Client: The site I am interested in has a tryptophan on a helix, with leucines nearby. The target is an F-box associated domain-containing protein from Araneus ventricosus, or possibly one domain of it.

Target: MVSNLSNGIQAIQSCQKGVLSKLILYYCKGYIEELRGLTSTVWRFTKELYPDLQVEFINIKDYGRRRVTEFFIVPNMPISRLNYRIWRLEIAVLFDHLLTCKTNDHLVTLHLECEEPIQHFSSTFIPFLQACKKLKCLELSVMYPTSGIDLLLKSWLENAHESLEKVIIDVWNIDGEDEYQSLIKLTTGYKFILKLRGLNIRLNLHIKWFIY

Starting 70-residue minibinder: GSEDDDDEAISFAIILILLLVPLIQHPNATPEQRKELKKALKEYADNFKKYAGPDFEKELKDALKEADEV

Predicted structure:
């Protein structure tokens, strides 16, 4: 209770001084059946009155059959930073909702943590990321065996993402040294060329811990 | 448990409600904007009466009073 209320009080104090430029909405748990966010109309008025406002939306628990995203993220919400932890929701459903709300038009930072391996990674991610014309920073945390990371890197070589400045990709739970080396072989060439073009890209590969 | 989870959701709703007051009081808000923002604040207040604790009721009453002063 105190952390969420303190953030709200801090934002209100900034408004009273005529300056509201950042609002952090941190949703970590809880469920009330009738809970909804502000309407698209209210967010439009908010943007008209505070045109420099940027919203960071953080959702680190989405366990239920009710999708928090659909209740809170609406058109005109000026989300520039999205931090989302995927537990049981398919990423394509999240991306479809963001596209419907046109959140992709304003998104500057995207941080996704995926609990399970992603099926159809490249066909899901490439079109959505290309639609994010203002994206500067991408942080992905995915589980092995997620294939198609090399195809994502290749897609940026073939169709440059002009706003993208920084990419961090973590791949967790890699089965062993052979699988690690295979991923290195598939990605190192593309990563090297992207670095030469000025992209700050890191690919962190994490092998499962085993005891002899 | 689930009651602690409901407290976090109520706290989140309070934060959104508290954003509405400075919007209503904004010197550049048009009468149309103020009318719609006051309507939104009242609708949130009505929706959350069922879940209100003493602290929430006080914050809500203060917010409604401040909104009406504009």
């Amino acid at each position: 209770m105190v952390s969420n209320l303190s953030n709200g009080i801090q934002a209100i104090q900034s408004c009273q001084k005529g300056v509201l430029s950042k609002l952090i909405l941190y949703y970590c748990k809880g469920y009330i059946e009738e809970l909804r966010g502000l309407t698209s109309t209210v967010w439009r008025f908010t943007k008209e009155l505070y045109p420099d406002l940027q919203v960071e939306f953080i959702n680190i628990k989405d366990y239920g059959r009710r999708r928090v995203t659909e209740f809170f993220i609406v058109p005109n919400m000026p989300i520039s930073r999205l931090n989302y932890r995927i537990w049981r929701l398919e990423i394509a459903v999240l991306f479809d909702h963001l596209l419907t709300c046109k959140t992709n038009d304003h998104l500057v930072t995207l941080h996704l943590e995926c609990e399970e391996p992603i099926q159809h990674f490249s066909s899901t991610f490439i079109p959505f990321l290309q639609a994010c014309k203002k994206l500067k920073c991408l942080e992905l945390s995915v589980m092995y065996p997620t294939s198609g990371i090399d195809l994502l890197l290749k897609s940026w070589l073939e169709n440059a993402h002009e706003s993208l400045e920084k990419v961090i990709i973590d791949v967790w739970n890699i089965d062993g040294e052979d699988e690690y080396q295979s991923l290195i072989k598939l990605t190192t060439g593309y990563k090297f060329i992207l670095k030469l073009r000025g992209l700050n890209i890191r690919l962190n590969l994490h092998i499962k811990w085993f005891i002899y | 448990g689930s009651e602690d989870d409901d407290d976090e959701a109520i706290s989140f709703a309070i934060i959104l409600i508290l954003l509405l007051v400075p919007l209503i009081q904004h010197p550049n808000a048009t009468p149309e904007q103020r009318k719609e923002l006051k309507k939104a604040l009242k609708e949130y207040a009505d929706n959350f009466k069922k879940y209100a604790g003493p602290d929430f009721e006080k914050e809500l009453k203060d917010a409604l009073k401040e909104a009406d002063e504009v």

Consultant: That tryptophan is W43, and the binder's first helix sets L19 against it. All the structures and effects here are computed, and none is confirmed by experiment. Each candidate is built on the running best and compared with it.

Client: What do E8S and A40R do?

Consultant: Together they are predicted to be neutral. In the first helix, serine touches the target's C28 where glutamate lay against K29. In the second, arginine packs on the target's V42, which alanine only grazed. The contacts shift without evident benefit, so the starting design stays.

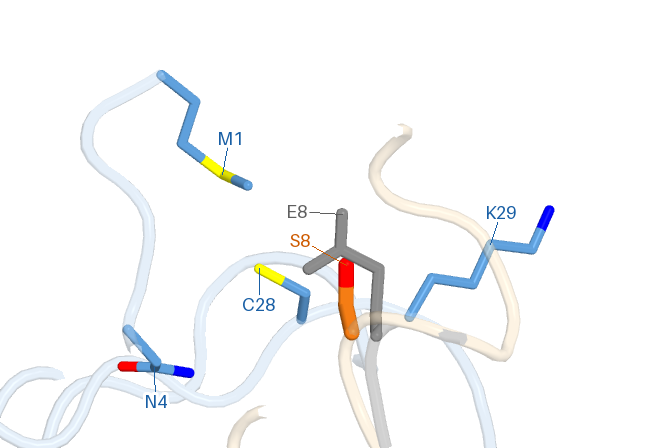
E8S beside target M1, N4, C28 and K29, with the old side chain gray, the new one orange and target residues blue. The close-ups each come from a single predicted structure, whose polar contacts are dashed; only those that persist from model to model count as bonds in the text.

Client: And S11Q with L19F, both in the first helix?

Consultant: That candidate gives a predicted gain and becomes the running best. Q11 gives up serine's contact with the target's M1. F19 keeps W43 and also reaches target L23, L38, T46 and L53. The larger ring plausibly fills a hydrophobic pocket better than leucine, though neither mutation is tried alone.

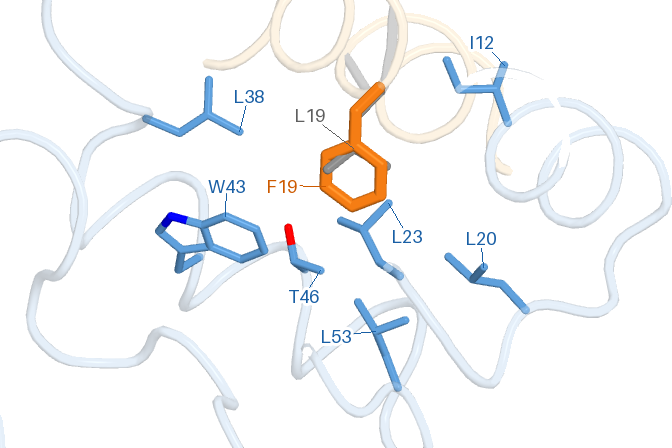
L19F among target I12, L20, L23, L38, W43, T46 and L53.

Client: What about E36Q, in the second helix?

Consultant: It is predicted to be neutral and is not kept. Glutamine lies on the target's F45 just as glutamate does, which suggests that this contact does not need the negative charge.

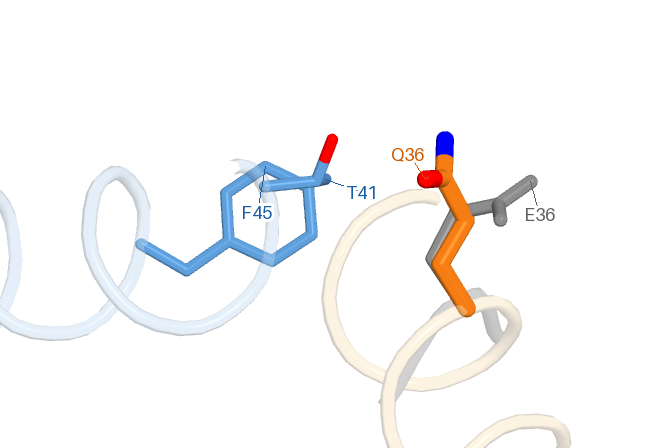
E36Q near target T41 and F45.

Client: Suppose we make L18E and L37M.

Consultant: The result is a predicted loss. Binder L18 packs on the target's I12, whereas glutamate merely brushes L5. Binder L37 packs on V42 and F45, whereas methionine only skims V42 and L49. Both hydrophobic contacts loosen, so either mutation could be responsible.

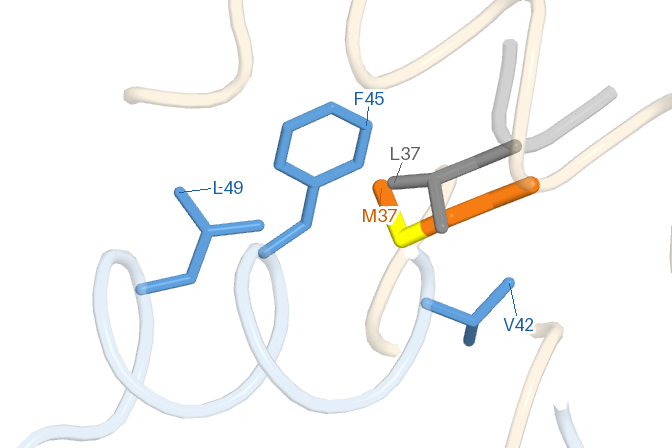
L37M with target V42, F45 and L49.

Client: How do D6M and Q33V fare?

Consultant: They are predicted to be deleterious. Methionine touches the target's I32, as aspartate did. In the second helix, valine stays on the target's F45 but cannot make glutamine's hydrogen bond to E48. That missing bond is a likely cause, although the pairing leaves it uncertain.

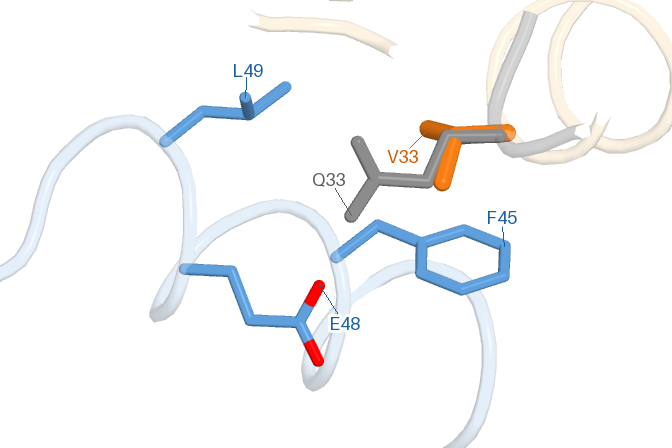
Q33V facing target F45, E48 and L49.

Client: What does Q11F do by itself?

Consultant: It brings a predicted loss. Neither side chain holds a steady contact with the target, so the ring gains nothing. Elsewhere, binder E8, I15 and L16 lose touch with target K29, G8 and G37, respectively, perhaps because the first helix sits differently.

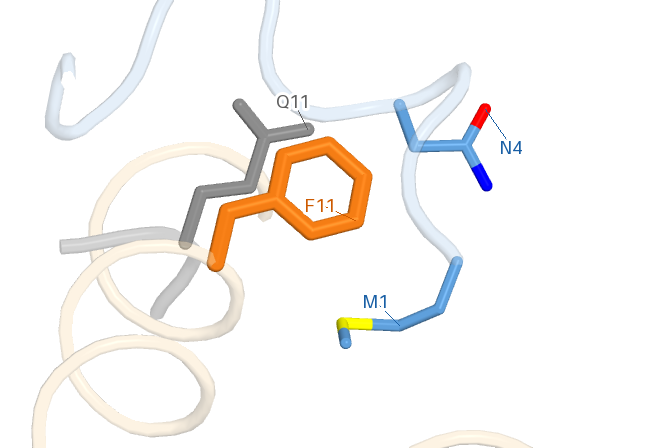
Q11F near target M1 and N4.

Client: And Q11F combined with Y44S?

Consultant: This pair is predicted to be neutral, so the running best stands. F11 now packs on the target's N4 and L5, and binder A9 gains a backbone hydrogen bond with K29. In the second helix, serine loses tyrosine's packing on the target's R36 and the hydrogen bond to its backbone. Gains and losses may cancel, and the tyrosine looks replaceable.

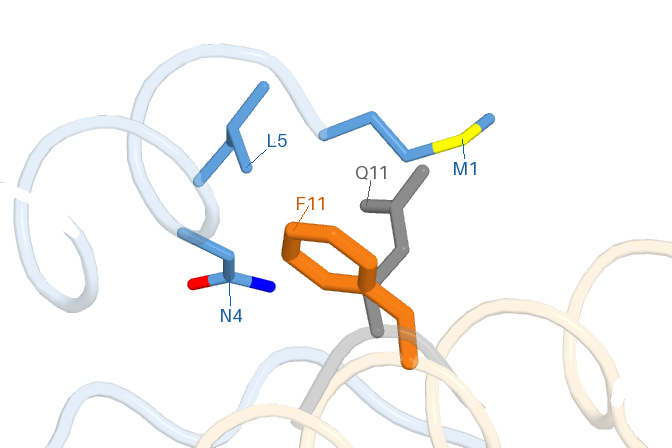
Q11F with target M1, N4 and L5.

Client: What happens with Q33W and F48W?

Consultant: A large predicted loss follows. W33 spreads over target F45, E48 and L49 but drops the hydrogen bond to E48, and binder A29 loses L49. W48, also in the second helix, touches the target's L35 as phenylalanine did. Extra packing apparently fails to replace the polar contact, though either bulky ring could add to the cost.

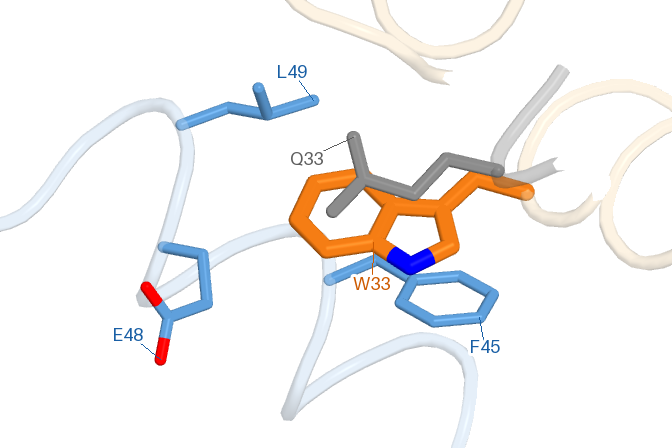
Q33W against target F45, E48 and L49.

Client: How about I15T and Q25K, in the first helix?

Consultant: They are predicted to be beneficial, and both carry forward. Isoleucine lay against target N4, L5 and G8, while the smaller threonine touches I9. Glutamine only grazed the target's Q16, and lysine has no lasting partner. These contacts do not explain the gain or show which mutation supplies it.

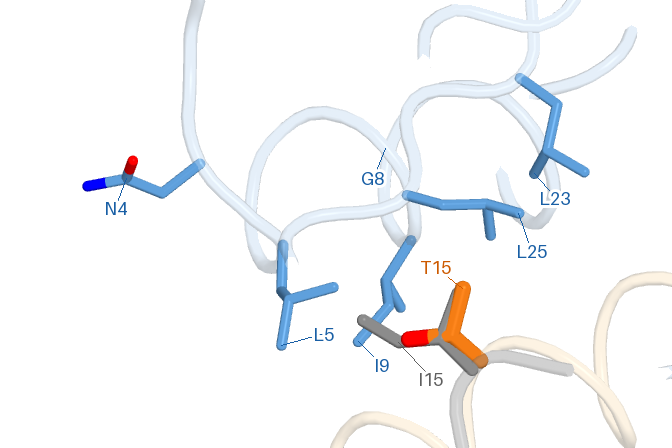
I15T among target N4, L5, G8, I9, L23 and L25.

Client: What do you expect from H26F with Y44H?

Consultant: A large predicted loss, with no reliable placement of the binder, so the new contacts are unknown. In the running best, H26 sits in a loop, packs on target L49 and Y50, and hydrogen-bonds to the L49 backbone. Phenylalanine's side chain cannot form that bond. This may matter, but Y44H also alters the residue that bonds to the target's R36 backbone.

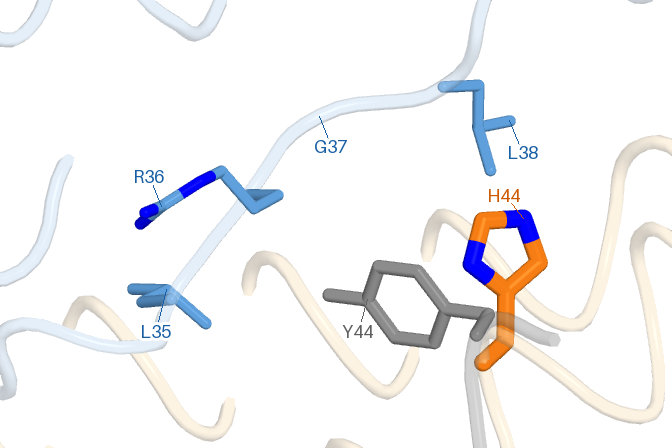
Y44H laid onto the earlier design's pose, beside target L35, R36, G37 and L38.

Client: And the conservative Q33N?

Consultant: Even that is predicted to be deleterious. Asparagine keeps the amide and still touches the target's F45, but it is one carbon shorter and the hydrogen bond to E48 disappears. Since this mutation comes alone, it gives good reason to think glutamine's reach matters.

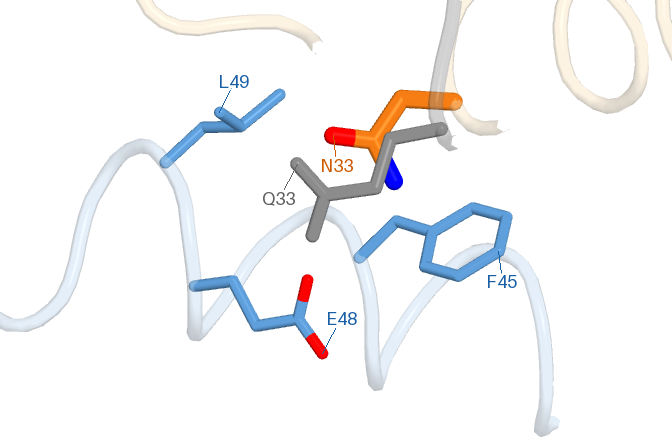
Q33N with target F45, E48 and L49.

Client: What comes of E8M and Q33F?

Consultant: The predicted loss is large. M8 keeps a contact with the target's C28 but lacks the hydrogen bond that E8 makes to the K29 backbone in the running best. F33 packs on target F45 and L49 without bonding to E48. New contacts elsewhere, including a salt bridge from binder D5 to K61, evidently do not compensate.

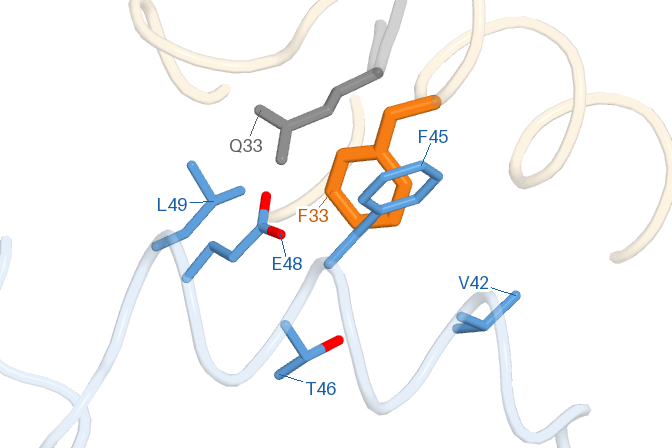
Q33F near target V42, F45, T46, E48 and L49.

Client: What about Y44K alone?

Consultant: It yields a predicted gain and joins the running best. Tyrosine packed on the target's R36 and hydrogen-bonded to its backbone, while lysine bonds to the backbones of both R36 and G37. A flexible chain ending in an amino group probably suits this loop's carbonyl oxygens. The gain comes despite binder F48 losing L35 and Y51 losing its bond to E34.

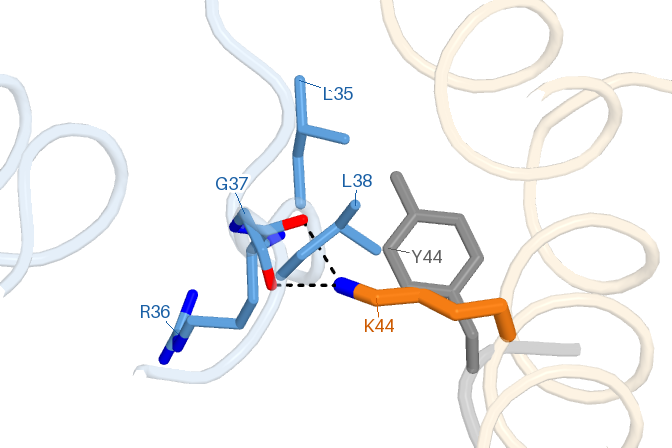
Y44K beside target L35, R36, G37 and L38.

Client: How do E8G and F12M compare?

Consultant: They are predicted to be neutral and are left behind. Glycine gives up packing on target M1, Y26 and K29 but bonds to K29 backbone to backbone. Methionine keeps target L25, Y27 and F72, trading L35 and F57 for Y26, so a flexible hydrophobic chain seems tolerable here. Binder K50 and Y51 also gain polar contacts with E34, which may offset some cost.

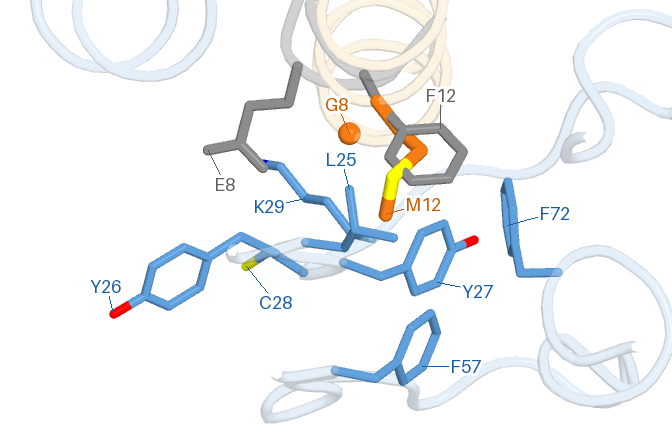
F12M and E8G with target L25, Y26, Y27, C28, K29, F57 and F72.

Client: And E36R with E66M?

Consultant: That combination is predicted to be deleterious. The arginine still packs on the target's F45 but brings a positive charge close to the target's R44. In the third helix, methionine reaches the target's I9 where glutamate only brushed Q16. Repulsion would fit the earlier tolerance of uncharged glutamine at position 36, though it is not isolated here.

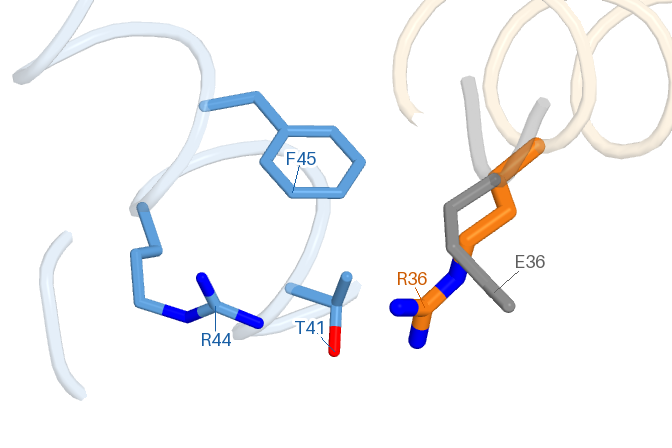
E36R near target T41, R44 and F45.

Client: What does L23N do in the binder's first helix?

Consultant: It causes a predicted loss. Asparagine keeps leucine's contacts with target T46 and Y50 and even adds a hydrogen bond to T46, while binder F12 slips off L35 and F57. Burying an amide means stripping away its water, and the new bond probably does not repay that.

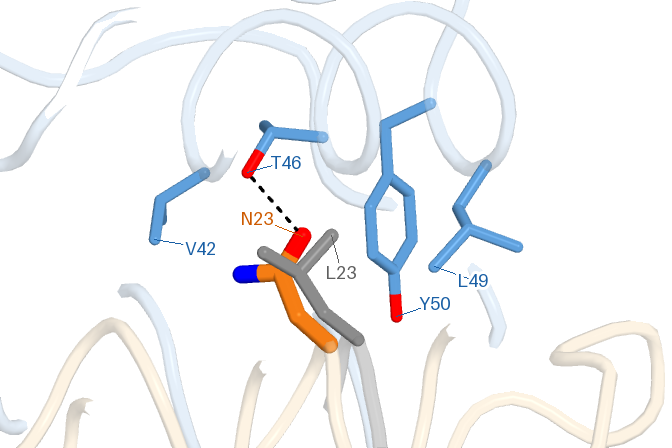
Binder L23N among target V42, T46, L49 and Y50.

Client: What about L37S and E66Q?

Consultant: They produce a large predicted loss. Serine has no stable contact where leucine packed on target V42 and F45. Q66 skims the target's Q16 much as glutamate did. The lost leucine is the likelier cause, in line with the candidate carrying L37M, although both came with a second mutation.

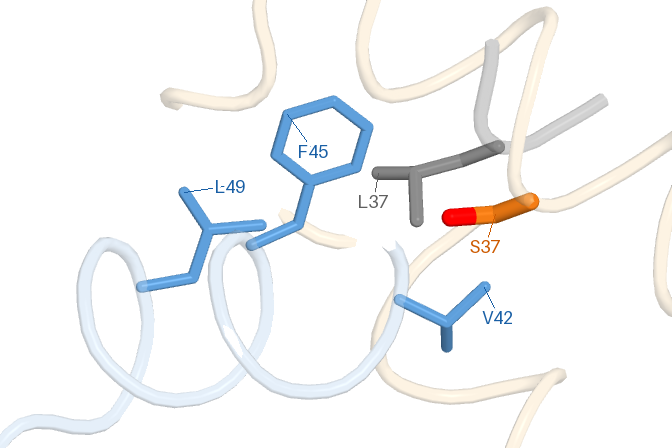
L37S with target V42, F45 and L49.

Client: And A9V with N47H?

Consultant: They are predicted to be strongly deleterious. Valine keeps target G30 and I32 but loses Y27, and binder E8 loses its bond to the K29 backbone. In the second helix, histidine retains asparagine's bond to the target's E34 backbone and adds packing and a further hydrogen bond with E34. Branched valine may crowd the target's loop, but the contacts do not clearly account for so large a loss.

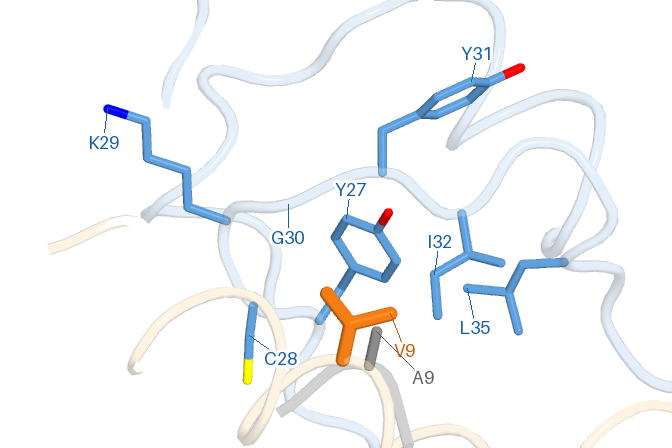
A9V beside target Y27, C28, K29, G30, Y31, I32 and L35.

Client: Which design comes out best overall?

Consultant: The one carrying S11Q, L19F, I15T, Q25K and Y44K. It shows a large predicted gain over the start, and its interface is modelled with confidence.

Final design: GSEDDDDEAIQFAITLILFLVPLIKHPNATPEQRKELKKALKEKADNFKKYAGPDFEKELKDALKEADEV

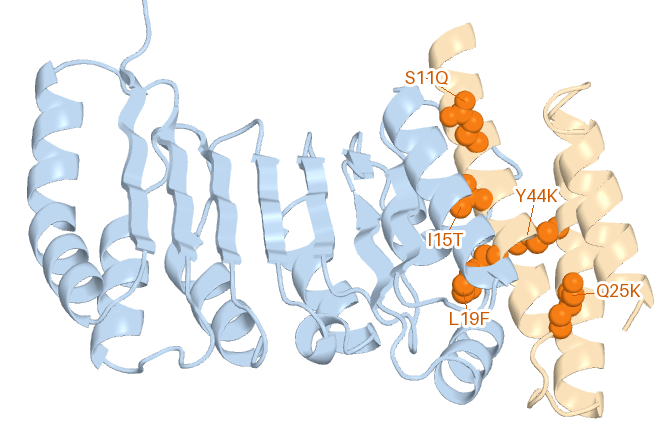
The whole final complex, with the target pale blue, the binder pale orange and side chains that differ from the start as orange spheres.

Client: So what does this target want from a binder?

Consultant: The predictions favor a hydrophobic face on the first helix. Binder F19 occupies the pocket around the target's W43, L16 lies on L25 and L38, and L23 covers T46 and Y50. F12 meets the target's Y27, F57 and F72, though methionine appears acceptable there. On the second helix, a leucine at 37 suits target V42 and F45.

Around that packing, they favor polar groups with the right reach: glutamine at 33 for the target's E48, and lysine at 44 for the R36 and G37 backbone. Histidine at 26 and alanine at 9 look worth keeping, on evidence from paired mutations only.

They disfavor asparagine at 23, shorter or aromatic replacements at 33, and phenylalanine introduced alone at 11. With less certainty, they also argue against polar residues at 18 or 37, and against a positive charge at 36, close to the target's R44.